Nanobody mutations at a surface of peptide deformylase

The nanobody covered a patch of β-strands and adjoining loops on peptide deformylase from Desulforudis audaxviator, a surface that mixes nonpolar and charged side chains. All structures and binding effects described here were predicted by a model, and none is an experimental result.

Target sequence: MAVFQIVQYPDPILREKAREVRKITPQIERLAVNLVDTMRRSGGVGLAAPQIGVSKRVIVVEDPEKNPIVLINPEIVRLEGDKETAEEGCLSVPGVWGQVERRMCLTVRGYNLEGKQVAYLVEGFTARAFQHEIDHLDGIVFLDRATTIYKRKE

Starting nanobody: QWQLVESGGGLVQAGGSLRLSCTASGFTVRNRPMGWYRQTAGNEREWVAFIYLDGSTLYADSVKGRFTISRDNAKNTVYLQMNSLKPEDTAVYYCATPRYSYGRKSSWGQGTPVTVSS

Backbone model:
């Protein structure tokens, strides 16, 4: 039984620009499963591959109905809606929280595990989660965007 | 309560054209991004086209140059003009806005079926 350890800030992998996925291999399919399982076991609503030690552009985000959305080579192609500031935390920065401004509506594009191009119009908390997880792929953590940072026991 | 009603589907020969309509109630199409998805049996929904508040658009590569999304704010309606139709365009077409652009089947309307025969 293997338990995936969440990579902790300031590990250098969290500052790298993750590599694009060129083909959907069995390795990438397994990565997606590991991301979903690790996200769920850790009580998170999103996870990026660098957070489990893999420098590839793969993320998972829970939709409002708690279904996982796996996205390969994700790209935010449109940011819309109001800007809202709200609390964010990160599995890679336990016990630390911050107030982070995000756009509340966006279009994210990428590929699914079948290799098909997909795009989603998302809003609210799901839009926040996508922005958070895509930041991880570019070496950006929520601490970089927070206006206020504070510590709290979980 | 928000509703999206799709219409205009049917049977058409390859190379033909069809115009789909999506009428919204409970909200104004001018104030939200709108889009079209399509689905074949046993597959996830595939995005087709989005239209944004400023009138700009985004198309899936598979339909770019053949399909045109547009909006009539006076009729609270979004259209999908489908030209140069191919058998692989056969699907049930669904209209979407952020509330309906993802999630489970129960969050979507009936859609409008399009069949393209060779």
């Amino acid at each position: 039984m293997a338990v995936f350890q969440i990579v902790q800030y300031p590990d250098p992998i969290l500052r790298e620009k993750a590599r694009e996925v060129r083909k959907i291999t069995p390795q990438i399919e397994r990565l997606a499963v590991n991301l979903v399982d690790t996200m769920r076991r850790s009580g998170g609503v999103g996870l990026a591959a660098p957070q489990i030690g893999v420098s590839k552009r793969v993320i998972v985000v829970e939709d409002p109905e708690k279904n996982p959305i796996v996205l390969i080579n994700p790209e935010i192609v449109r940011l819309e809606g109001d800007k809202e500031t709200a609390e964010e935390g990160c599995l890679s920065v336990p016990g630390v929280w911050g107030q982070v401004e995000r756009r509340m509506c966006l279009t994210v594009r990428g590929y699914n595990l079948e290799g098909k191009q997909v795009a989603y119009l998302v809003e609210g908390f799901t839009a926040r989660a996508f922005q958070h997880e895509i930041d991880h792929l570019d070496g950006i953590v929520f601490l970089d965007r927070a206006t206020t940072i504070y510590k709290r026991k979980e | 309560q928000w509703q999206l009603v799709e219409s205009g589907g049917g049977l058409v020969q390859a190379g033909g054209s069809l115009r789909l309509s999506c009428t919204a109630s409970g909200f104004t199409v001018r104030n939200r991004p709108m889009g079209w998805y399509r689905q074949t049996a046993g597959n996830e929904r595939e995005w087709v086209a989005f239209i944004y508040l400023d009138g700009s658009t985004l198309y899936a590569d598979s339909v770019k140059g053949r399909f045109t999304i547009s909006r009539d704010n006076a009729k609270n309606t979004v259209y999908l003009q489908m030209n140069s139709l191919k058998p692989e365009d056969t699907a049930v077409y669904y209209c979407a806005t952020p509330r309906y652009s993802y999630g489970r089947k129960s969050s979507w309307g009936q859609g409008t079926p399009v069949t393209v025969s060779s």

Residues are numbered sequentially along each chain, not by an antibody scheme. Each step was made on the best design so far, called the baseline, and compared with it.

Step 1 combined Tyr52 to Phe in the binder's CDR2 loop with Pro98 to Gly in CDR3. Both original residues lay against target Leu121, and the tyrosine also touched target Arg78 and hydrogen-bonded to Thr107. The modelled interaction got stronger, and both mutations were kept. Phe52 rested on target Arg78, Glu80 and Thr107, while the backbones of binder Gly98 and Leu53 bonded to target Glu123 and Glu80, respectively. Replacing proline frees a backbone amide and may have let CDR3 settle closer, but neither mutation can be credited alone.

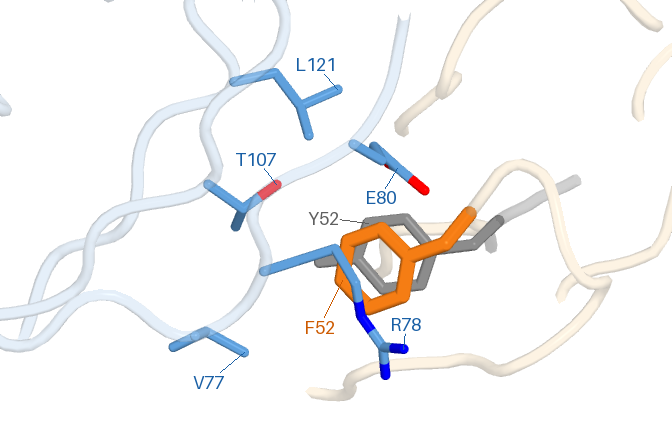
Tyr52 to Phe, with the old side chain in gray, the new one in orange, and target Val77, Arg78, Glu80, Thr107 and Leu121 in blue. In every panel, a dashed line is a polar contact in that particular model; some don't hold up in repeat predictions, and the text doesn't count them.

Step 2 changed Arg99 to Glu in CDR3, where the arginine had only grazed target Glu123. By the model, this design was far less likely to bind. The nanobody shifted, Glu99 met target Tyr120, and binder Arg32 lost its salt bridge to target Glu123. A negative charge may have been unwelcome so near that glutamate.

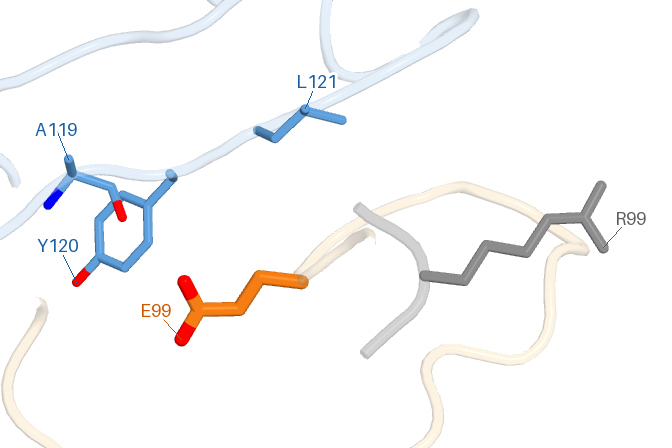
Arg99 to Glu near target Ala119, Tyr120 and Leu121, with the previous binder overlaid on the new pose.

In step 3, the mutation was Leu53 to Ser in CDR2. The leucine had leaned on target Glu80 and bonded to it through the backbone. The predicted interaction weakened. Serine kept the backbone bond and added a side-chain hydrogen bond to Glu80, which apparently did not make up for leucine's nonpolar bulk and shape.

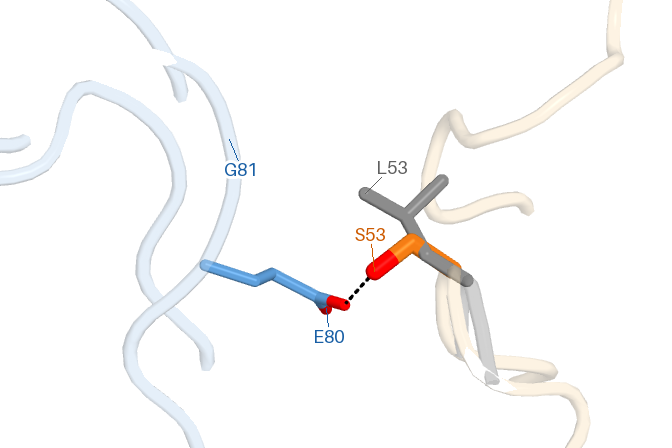
Leu53 to Ser beside target Glu80 and Gly81.

Step 4 took Phe50 to Tyr, adding a hydroxyl to a CDR2 ring that sat on target Thr107, Ala119, Tyr120 and Leu121. The modelled interaction became much weaker. In a shifted pose, Tyr50 retained only Ala119 of those partners and hydrogen-bonded to its backbone. The largely nonpolar site probably could not accommodate the hydroxyl in the original arrangement.

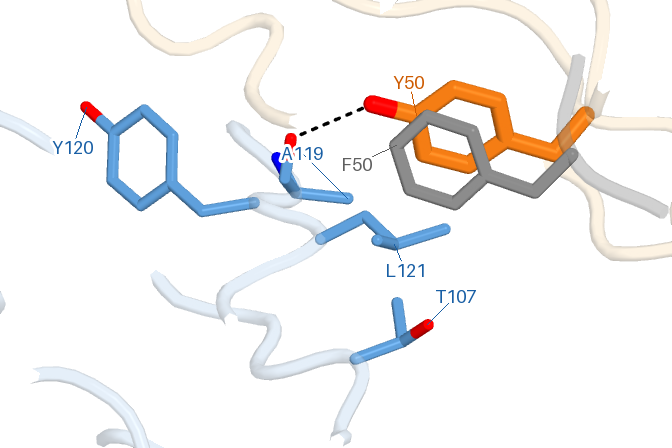
Phe50 to Tyr with target Thr107, Ala119, Tyr120 and Leu121.

Step 5 changed Met34 to Leu in CDR1, at a position in marginal contact with target Leu121. The model rated this design more likely to bind, and it became the baseline. Leu34 was just as peripheral, but binder Ser101 gained hydrogen bonds to target Asp63 and Asn67 and contact with Glu65. The benefit may have been indirect, through internal packing that repositioned CDR3.

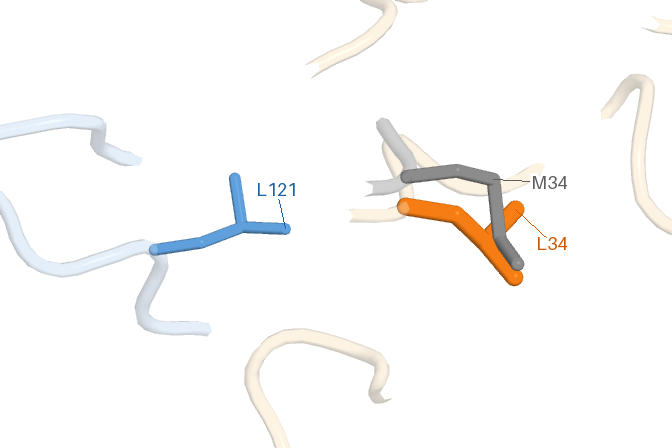
Met34 to Leu near target Leu121.

Step 6 introduced Ser101 to Lys in CDR3, replacing a residue hydrogen-bonded to target Asp63, Glu65 and Asn67. Predicted binding got weaker. Lysine found no lasting partner despite the nearby acids, and binder Tyr102 lost its backbone bond to target Asp63. A short, well-placed hydroxyl seemed to suit this polar cluster better than a long, positively charged chain.

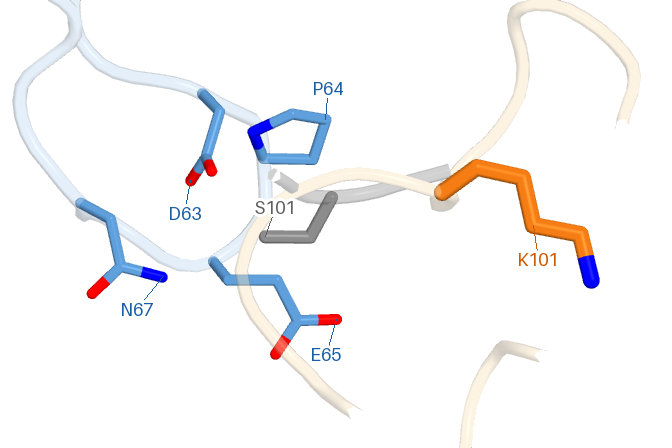
Ser101 to Lys with target Asp63, Pro64, Glu65 and Asn67.

In step 7, Leu53 to Thr altered the CDR2 residue lying against target Glu80. The design was much less likely to bind, according to the model. Threonine preserved both the packing and the backbone bond and added a hydrogen bond to Glu80. Elsewhere, however, binder Asp54 lost its salt bridge to target Arg78, and binder Gly98 lost a bond to target Glu123. The local contacts did not explain the decline, although a polar, β-branched residue may have distorted the loop.

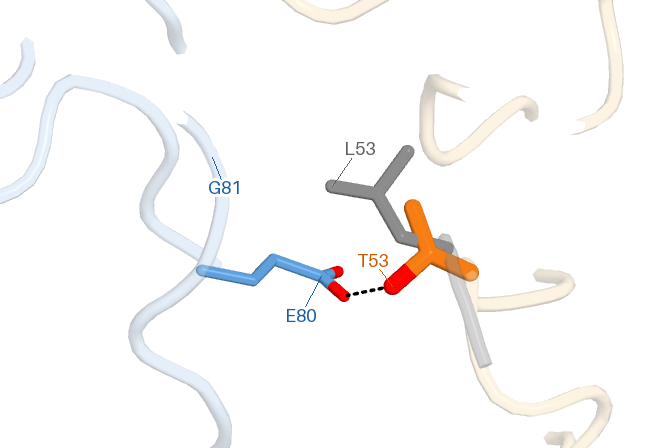
Leu53 to Thr beside target Glu80 and Gly81.

Step 8 changed Gly98 to Arg, where the CDR3 backbone had been hydrogen-bonded to target Glu123. The computed interaction weakened sharply. Arg98 made no stable contact with the target, the nanobody moved, and binder Arg32 also parted from Glu123. The close backbone approach probably left no room for a large side chain, even one of complementary charge.

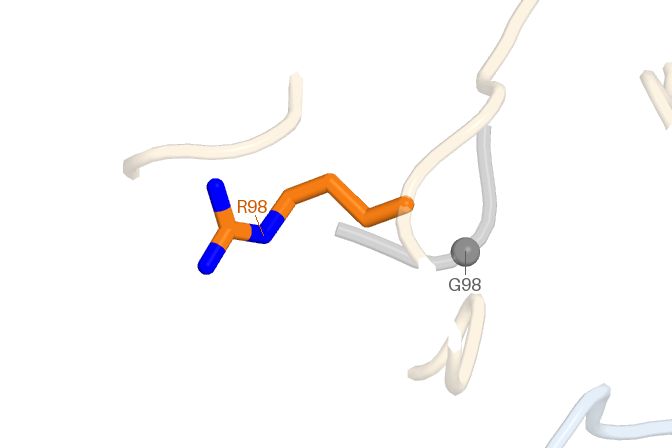
Gly98 to Arg, with the previous binder overlaid on the new pose and no target residue drawn.

Step 9, Asp54 to Glu, lengthened the CDR2 side chain that formed a salt bridge with target Arg78. The modelled interaction was essentially unchanged, and the baseline kept aspartate. Glu54 maintained the bridge while lying near the like charge of target Glu80. Either acid appeared able to serve here.

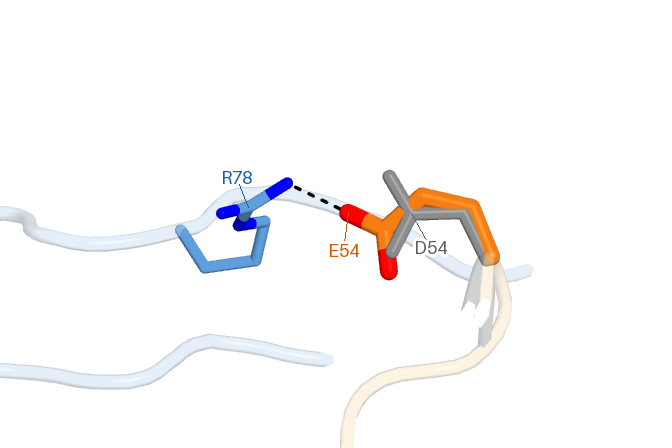
Asp54 to Glu with target Arg78.

Step 10 paired Arg32 to Lys in CDR1 with Ala96 to Tyr in CDR3. The arginine had formed a salt bridge with target Glu123, and the alanine had scarcely reached target Leu121. By the model, binding became far less likely. Lys32 kept the bridge, and Tyr96 pressed against Leu121 and bonded to its backbone, but binder Gly98 lost its backbone-to-backbone bond with target Glu123. The bulky tyrosine may have displaced CDR3, although the effects of the two mutations could not be separated.

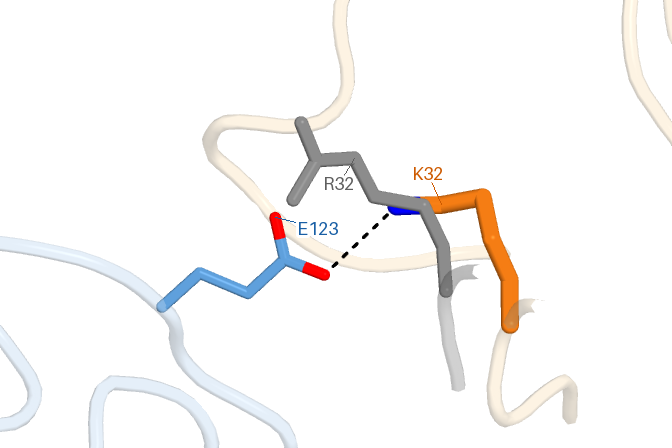
Arg32 to Lys with target Glu123.

Step 11 changed Leu53 to Arg, at the CDR2 position whose side chain and backbone both engaged target Glu80. The predicted interaction was much weaker. Arg53 did not pair with the glutamate or hold any other target residue, and the pose changed, separating binder Pro33 from target Cys105. Together with the serine and threonine results, this suggested that leucine's fit mattered more than polar or charge complementarity.

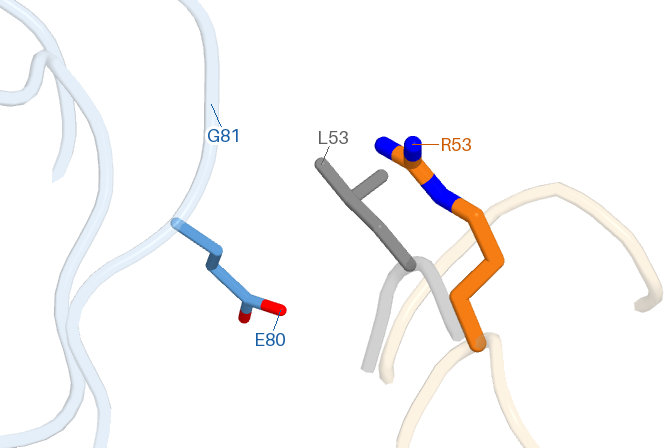
Leu53 to Arg with target Glu80 and Gly81.

In step 12, Ser56 to Gly removed a CDR2 side chain that hydrogen-bonded to target Arg78. The modelled interaction got slightly stronger, and the mutation was carried forward. Gly56 only brushed Arg78, while binder Phe52 exchanged its contact with target Glu80 for one with Val77. Glycine's flexibility may have eased the turn and given the ring a more hydrophobic neighbor.

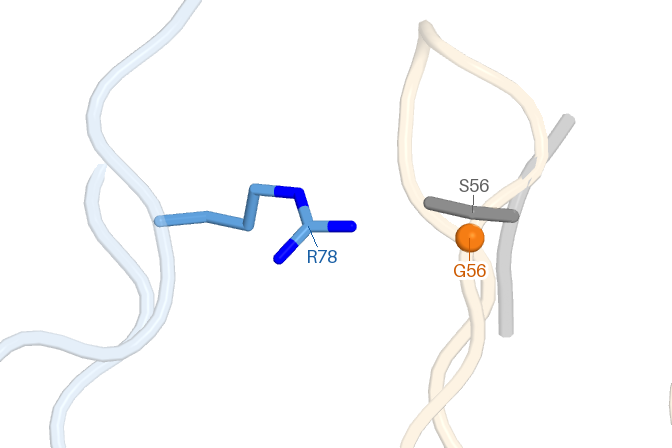
Ser56 to Gly near target Arg78.

Step 13 took Gly56 to Ile, at the same position on the fringe of target Arg78. The model judged the design less likely to bind. Isoleucine settled against Arg78, but binder Phe52 and Leu58 both lost touch with target Val77. A bulky, branched residue probably constrained the turn at the expense of these neighboring contacts.

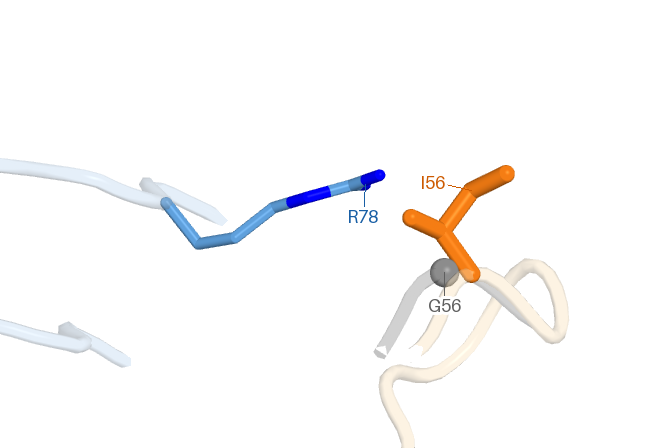
Gly56 to Ile near target Arg78.

Step 14 combined Pro33 to Trp and Leu34 to Phe in CDR1. The proline had rested on target Cys105 and Leu121, and the leucine had lightly touched the latter. The computed interaction weakened greatly. In an altered pose, Trp33 reached only Leu121, Phe34 had no consistent target partner, and binder Phe50 came away from target Tyr120 and Leu121. The added aromatic bulk likely crowded the interface or the nanobody's core, though each mutation's share was unknown.

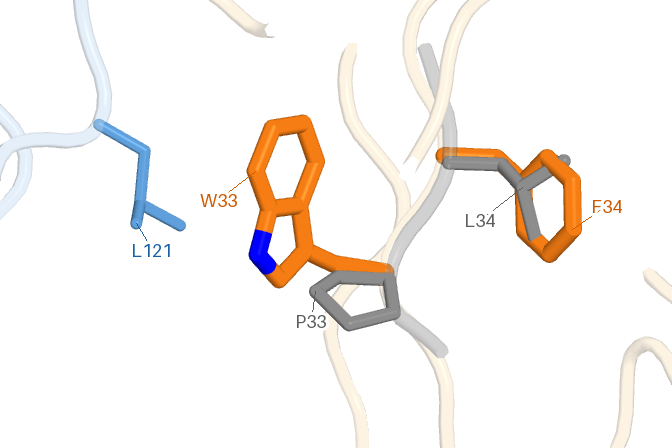
Pro33 to Trp and Leu34 to Phe near target Leu121, with the previous binder overlaid on the new pose.

The best design was the baseline from step 12, carrying Met34 to Leu, Tyr52 to Phe, Ser56 to Gly and Pro98 to Gly. By the model it was far more likely to bind than the starting nanobody, and its interface was predicted with confidence.

Final nanobody: QWQLVESGGGLVQAGGSLRLSCTASGFTVRNRPLGWYRQTAGNEREWVAFIFLDGGTLYADSVKGRFTISRDNAKNTVYLQMNSLKPEDTAVYYCATGRYSYGRKSSWGQGTPVTVSS

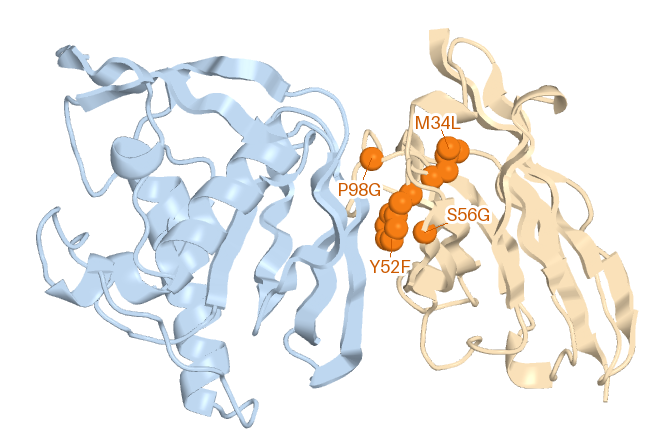
The whole final complex, with the target in pale blue, the binder in pale orange, and side chains that differ from the start as orange spheres.

The predictions favored a nonpolar center, with binder Pro33, Trp47, Phe50 and Phe52 covering the target strands around Cys105, Thr107 and Val118 to Leu121, and binder Phe52 and Leu58 reaching target Val77. Around it, the preferred design placed Arg32 opposite target Glu123, an acid at position 54 opposite target Arg78, and a small hydroxyl at position 101 among target Asp63, Glu65 and Asn67. The model also preferred leucine at binder positions 34 and 53, glycine at 98 where the backbone met target Glu123, and, slightly, glycine at 56. It disfavored a hydroxyl on the ring at binder position 50, polar or charged replacements at 53, an acid at 99, and large side chains at 56, 98 or 101. Added aromatic bulk at 33, 34 and 96 also fared poorly, although it was tested only in paired mutations.